# A nanobody against a thioesterase domain-containing protein

The most distinctive residue of this site was a methionine, a greasy side chain in a loop between two arginine-bearing strands. It belonged to our target, a thioesterase domain-containing protein from Alphaproteobacteria, and the binder was a nanobody of 118 residues. Every structure and outcome here came from computation, and none was confirmed by experiment.

Target sequence: MTELSVTHPVVTRVAPAELGGPGAPLAEHCSAVAIAALREAVGAGFRMTSLALDVASHPLEDADVELTARIDKRARSIVFASVEARSGMRMVFSAQGLFSAASS

Starting nanobody: QVQLQESGGGLVQAGGSLRLSCAGSGRLDILDALAWFRQAPGKEREFVSSIFRIGGSTVYRDSVKGRFTIARDNAANAVYLQMNSLKPEDTAVYYCAADDDALNREYWGQGTQVTVSS

This is the structural model for those sequences.
């Protein structure tokens, strides 16, 4: 089975408060935002089965946080996706999700 | 290595406009993010605007939205900040900055002074 091609990134924005701002981002808030962005990128028909999340300690800027989500690999029953968040120019969280096809 | 040089600062009356330019000694179009920051006397450096390589999207500090526009010119190897409707509170040293995530490096210019008189 050859690797499926990577799709174009999906770019969205969230307010700093959604990550727990002002100040440093909070992991609880970042996880919720990451899950939503990954689900949006992956689309219907898949359930998330794992999430890896890294959150930086840098304070958030007083500006929207840019999220870039992409499909790393798409197979029949499994999708790997990632999302990165940047505040100002610095990365403030990154996450990787594994999604499995919904049963039917 | 990339070296950044700002220009276009100066004295302007409130309500006026200025355009800042930032030139790079190396290619700016391959860097992950290009940004403007500013620092007023007695204050911490604060984010103003950024433009991202992937997607070309732009982000602005809330207090400058609708007044400032960041733009990249790959042919000129430069990034610009068009500042309209300037206010005295915009008075600061403005810094061009860039992030190279692959090399885990940030690049900063030396700054250009913008002074907005009331």

Numbering ran sequentially along each chain, without an antibody scheme. At the start, that methionine, target M89, lay among binder A33, A35, F37, A97, D99, E106 and W108. Acids in the binder's CDR3 loop paired with target R86 and R90, while CDR2 reached target P9, R13, E66 and G88. Each variant was built on the incumbent, the best design up to that point, and compared with it.

1. Binding with A35M and S57W was predicted to worsen sharply. Binder A35 had touched target M89, and S57 had hydrogen-bonded to target E66. The variant had no reliable docked arrangement, so we could only infer the cause: methionine may have crowded M89, and tryptophan replaced a small hydroxyl with a bulky ring.

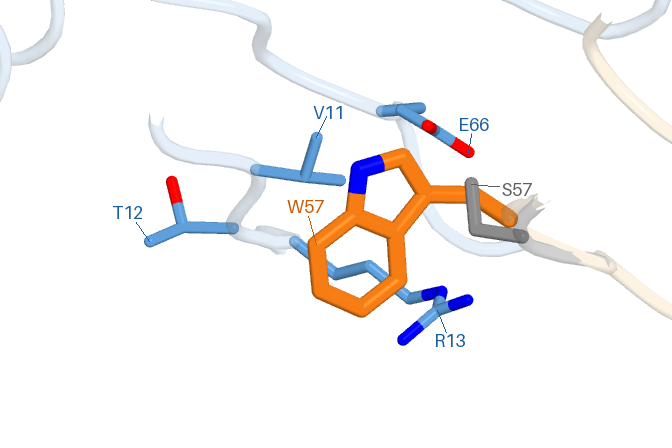
S57W is overlaid on the earlier pose near target V11, R13 and E66, with the old side chain gray, the new one orange and the target blue. In every panel, a dashed line is a polar contact in that particular model; the text follows the consensus of the predictions, so the two can differ.

2. For the A35E, S57G and A98P variant, the verdict was a far weaker predicted binder, again without a dependable pose. Glutamate put a charge where the binder had met the nonpolar target M89, and glycine removed the hydroxyl that bonded to target E66. Proline may also have strained CDR3, where A98 had only grazed M89.

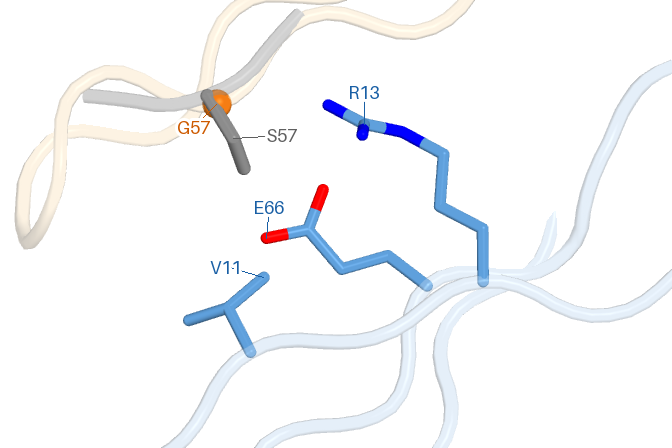
S57G is overlaid on the earlier pose beside target V11, R13 and E66.

3. Once A33K and S50R were in the sequence, expected affinity was much lower. Binder A33 had rested on target M89, and S50 had bonded to the backbone of target G88. No convincing complex emerged, perhaps because two long, positive side chains fitted badly against a loop flanked by arginines.

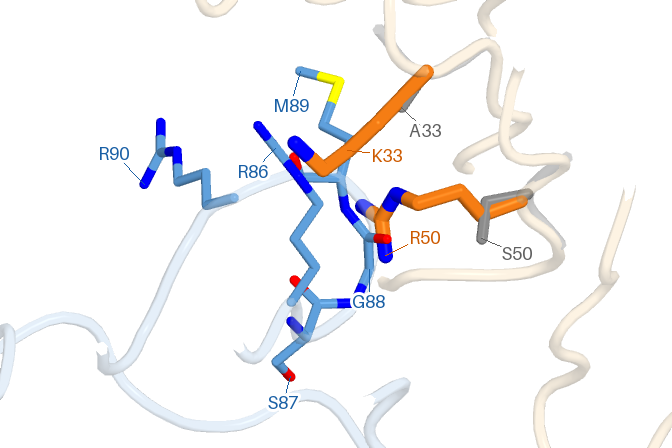
A33K and S50R are overlaid on the earlier pose beside target R86, G88, M89 and R90.

4. With D32K, S57H and T58Q, modelled binding fell steeply, and the pose became uncertain. Lysine brought a like charge toward target R86, and histidine may not have reproduced serine's bond to target E66. Binder T58 had held target R13 through its backbone, so that contact said little about the side chain.

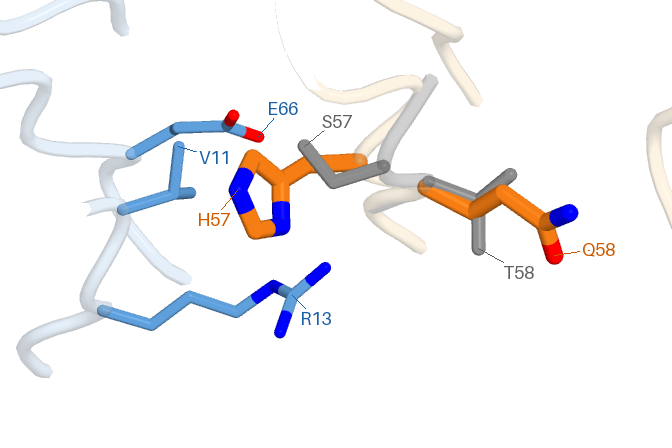
S57H and T58Q are overlaid on the earlier pose near target V11, R13 and E66.

5. The F52M, I54V and D99N variant was judged a better binder in the prediction, and became the incumbent. In CDR2, M52 still lay against target E66 and R86, and V54 against target P9. In CDR3, N99 gave up a salt bridge to target R86 but hydrogen-bonded to the backbone of M89, as an amide can and a carboxylate cannot when the partner is a carbonyl. Binder A33, F37 and V59 gained contacts, and binder D62 no longer sat close to the like-charged target D62. The interface may have settled more comfortably, though no single substitution could take the credit.

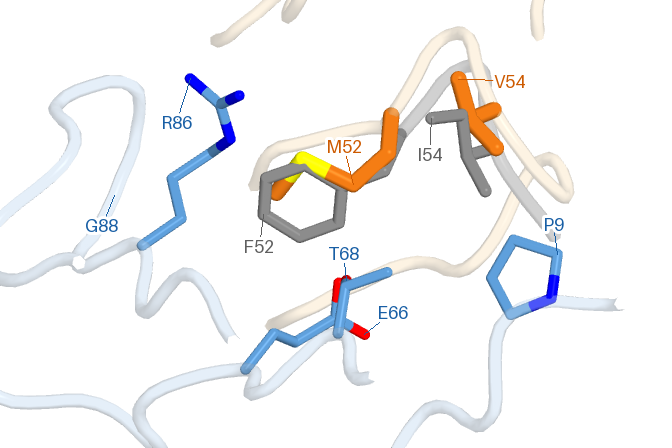
F52M and I54V are shown with target P9, E66, T68 and R86.

6. Once D32P and N99L were in place, predicted affinity dropped far below the incumbent's, with no trustworthy pose. Leucine could not make N99's hydrogen bond to target M89. Proline removed an acid at the edge of target R86 and may have distorted CDR1.

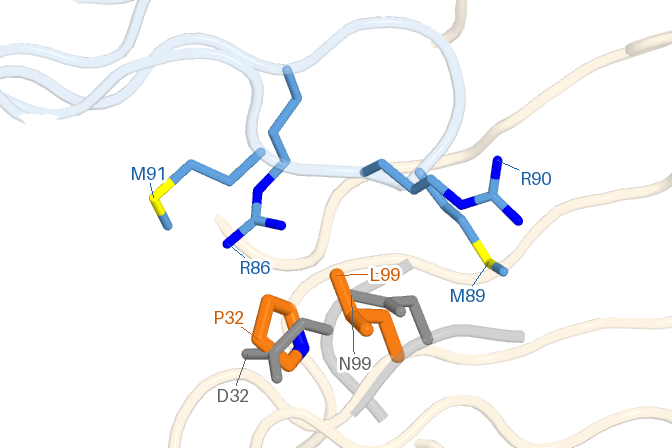
N99L and D32P are shown with target R86, M89 and R90.

7. Binding with D101Q and E106Q was computed to be much worse, and the nanobody could not be placed with confidence. These CDR3 acids had formed salt bridges with target R86 and R90, respectively. Glutamine remained polar but had no charge, which suggested that at least one ion pair mattered.

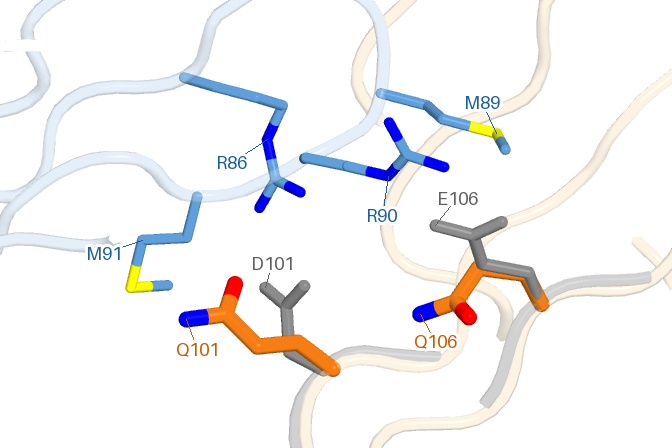
E106Q and D101Q are overlaid on the earlier pose near target R86, M89, R90 and M91.

8. The verdict on G55L and A98Y was an improved predicted binder, and both were carried forward. Binder G55 had made no lasting contact, whereas leucine reached target V11, a natural nonpolar partner. Y98, like the alanine before it, only brushed target M89. Elsewhere, binder D32 gained a salt bridge with target R86 and V54 reached target T68, while A33 left R86 and N99 lost its hydrogen bond. Leucine offered the more direct explanation, but it was not tested alone.

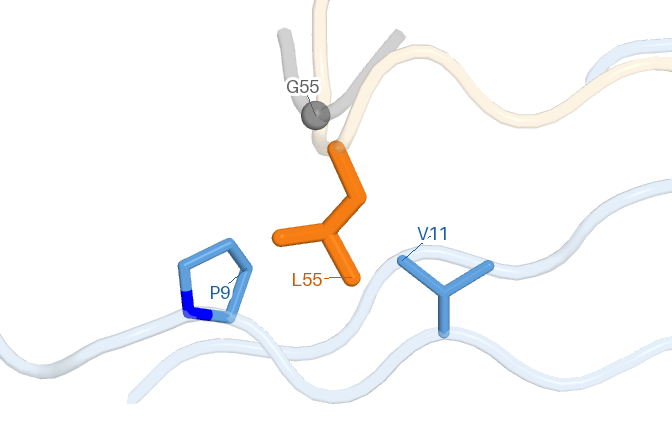
G55L is shown with target P9 and V11.

9. With D32M, T58I and A97H in the sequence, affinity was expected to be far lower, and no firm pose was found. Methionine could not keep D32's new salt bridge to target R86, and histidine may have been too large where A97 met target M89. Binder T58's backbone bond to target R13 gave no clear account of isoleucine's effect.

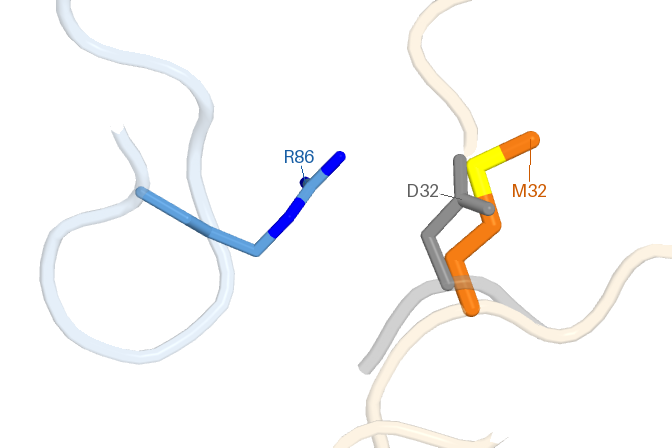
D32M is overlaid on the earlier pose beside target R86.

10. Predicted binding with D32L, A33S and S57E worsened greatly, leaving the docking unresolved. Leucine removed the charge facing target R86, and serine added polarity beside target M89. Glutamate placed an acid next to target E66, plausibly turning a hydrogen bond into a repulsion.

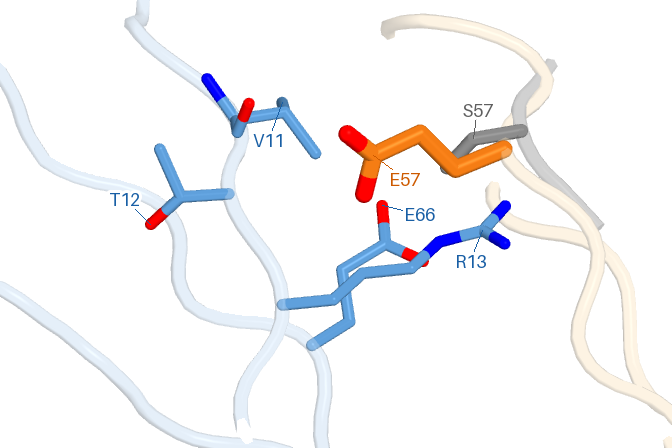
S57E is overlaid on the earlier pose near target V11, R13 and E66.

11. The T58L, Y98T and N99P variant came out as a severely impaired binder in the model, with no credible pose. Binder N99 had lain against target M89 and R90, and proline may have bent CDR3 away from them. T58's backbone bond and Y98's glancing contact explained little about the other two substitutions.

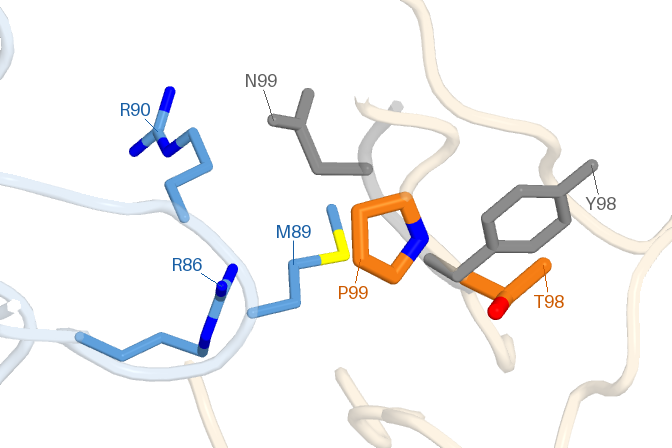
N99P and Y98T are overlaid on the earlier pose near target R86, M89 and R90.

12. Once V54L, A97V and D101V were introduced, computed affinity was much lower and the pose unreliable. Binder D101 had paired with target R86 and touched M91, and valine could not supply its charge. The other substitutions added bulk where V54 met target P9 and T68 and where A97 met M89, possibly more than those places allowed.

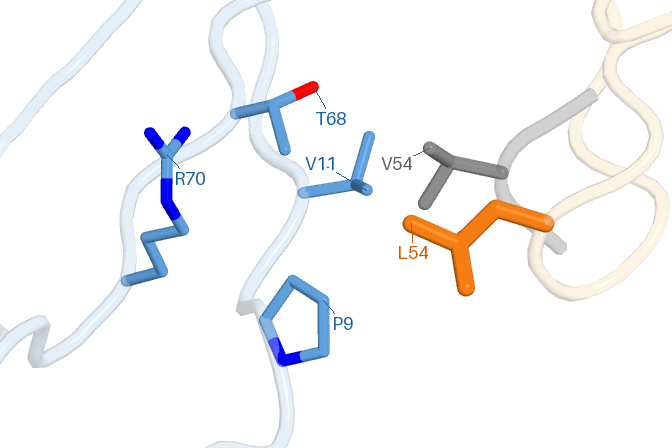
V54L is shown with target P9, V11, T68 and R70.

13. Binding with L31F, M52L and V54I was predicted to worsen. Binder position 31 stayed clear of the target. L52 kept target E66 and added V11, while I54 kept target P9 and traded T68 for V11. Binder S57 gained a bond to target R13, but L55 lost V11, S50 lost its bond to G88, and D32 packed less closely against R86. Reshaping two CDR2 side chains seemed to have displaced their neighbors.

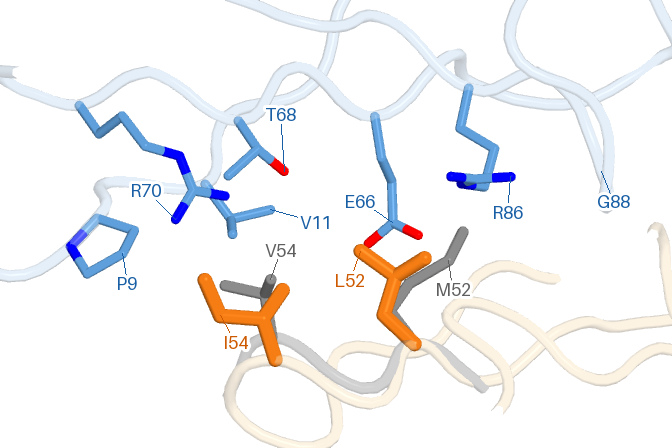
V54I and M52L are shown with target P9, V11, E66 and T68.

14. The S50N, L55Y and E106D variant was rated a stronger predicted binder and took over as incumbent. N50 kept the bond to the backbone of target G88 and added one to E66, as its amide allowed. Y55 kept target V11, covered P9 and hydrogen-bonded to P9's backbone. The shorter D106 preserved the salt bridge with target R90. Binder D32 and A33 lost some packing, which the new hydrogen bonds may have outweighed.

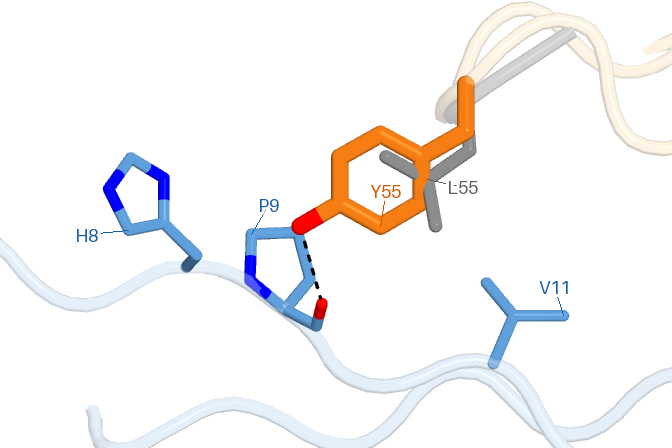
L55Y is shown with target H8, P9 and V11.

15. With V54W and N104D in the sequence, expected affinity was lower. Binder V54 had nestled against target P9, V11 and T68, but tryptophan made no stable contact, and N50 lost its bond to target E66. D104 retained the hydrogen bond to target H58. An oversized ring at position 54 was therefore the likelier cause.

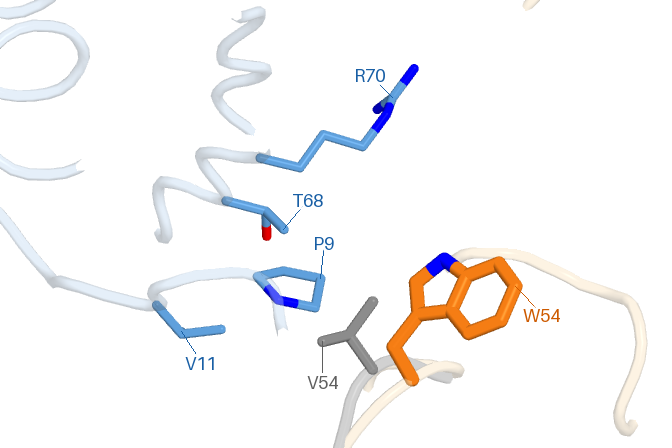
V54W is shown with target P9, V11, T68 and R70.

16. Binding with D32N and D106N was modelled as far worse. Binder N32 scarcely reached target R86, and N106 still touched target M89 but had no salt bridge with R90. Binder Y55 also slipped off target V11, and D101 off M91. Because asparagine nearly matches aspartate in shape, the result pointed to charge at one or both positions.

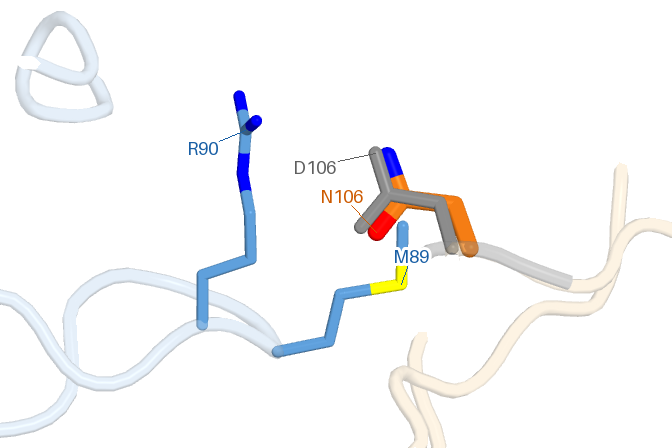
D106N is shown with target M89 and R90.

17. For N50T, S57V and N99S, the verdict was a much weaker predicted binder with no settled pose. Threonine was probably too short to bridge target E66 and G88 as N50 had, and valine lacked the hydroxyl that S57 now offered to target R13 and E66. Serine had less surface to lay against target M89 and R90.

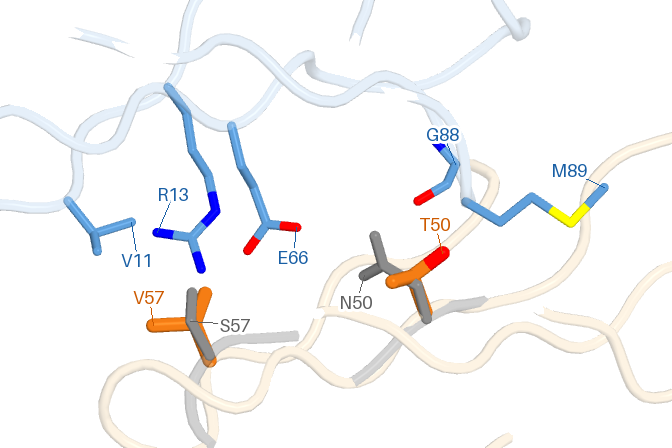
S57V and N50T are overlaid on the earlier pose near target R13, E66 and G88.

The best design overall was variant 14, which carried S50N, F52M, I54V, G55Y, A98Y, D99N and E106D relative to the start. Its predicted binding was far better than the starting nanobody's, and its interface was modelled with confidence.

Final nanobody: QVQLQESGGGLVQAGGSLRLSCAGSGRLDILDALAWFRQAPGKEREFVSNIMRVYGSTVYRDSVKGRFTIARDNAANAVYLQMNSLKPEDTAVYYCAYNDDALNRDYWGQGTQVTVSS

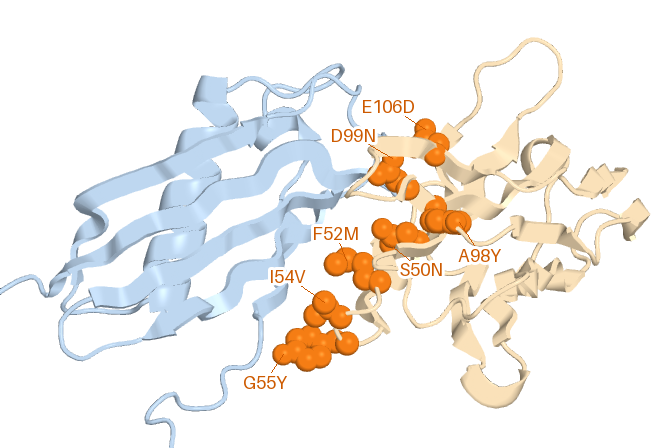
The final complex is shown with the target pale blue, the binder pale orange and the side chains that differ from the start as orange spheres.

So what did this target want? Since the substitutions came in groups, the lessons were inferences. Around target M89, the predictions favored small binder residues at 33, 35 and 97, aromatic walls from F37 and W108, and asparagine at 99. They favored acids at binder 32 and 101 for target R86, and at 106 for target R90, where either aspartate or glutamate made the pair.

In CDR2, they favored compact hydrogen-bonding side chains, N50 and S57, facing target E66, G88 and R13, with M52 and T58 alongside. The target's P9 and V11 patch suited a small valine at binder 54 and a larger residue at 55, with tyrosine in the best design. The predictions argued against neutralizing the acids at 32, 101 and 106, crowding M89 or position 54, replacing S57, putting prolines in the contact loops, and bringing positive charge toward the target's arginines.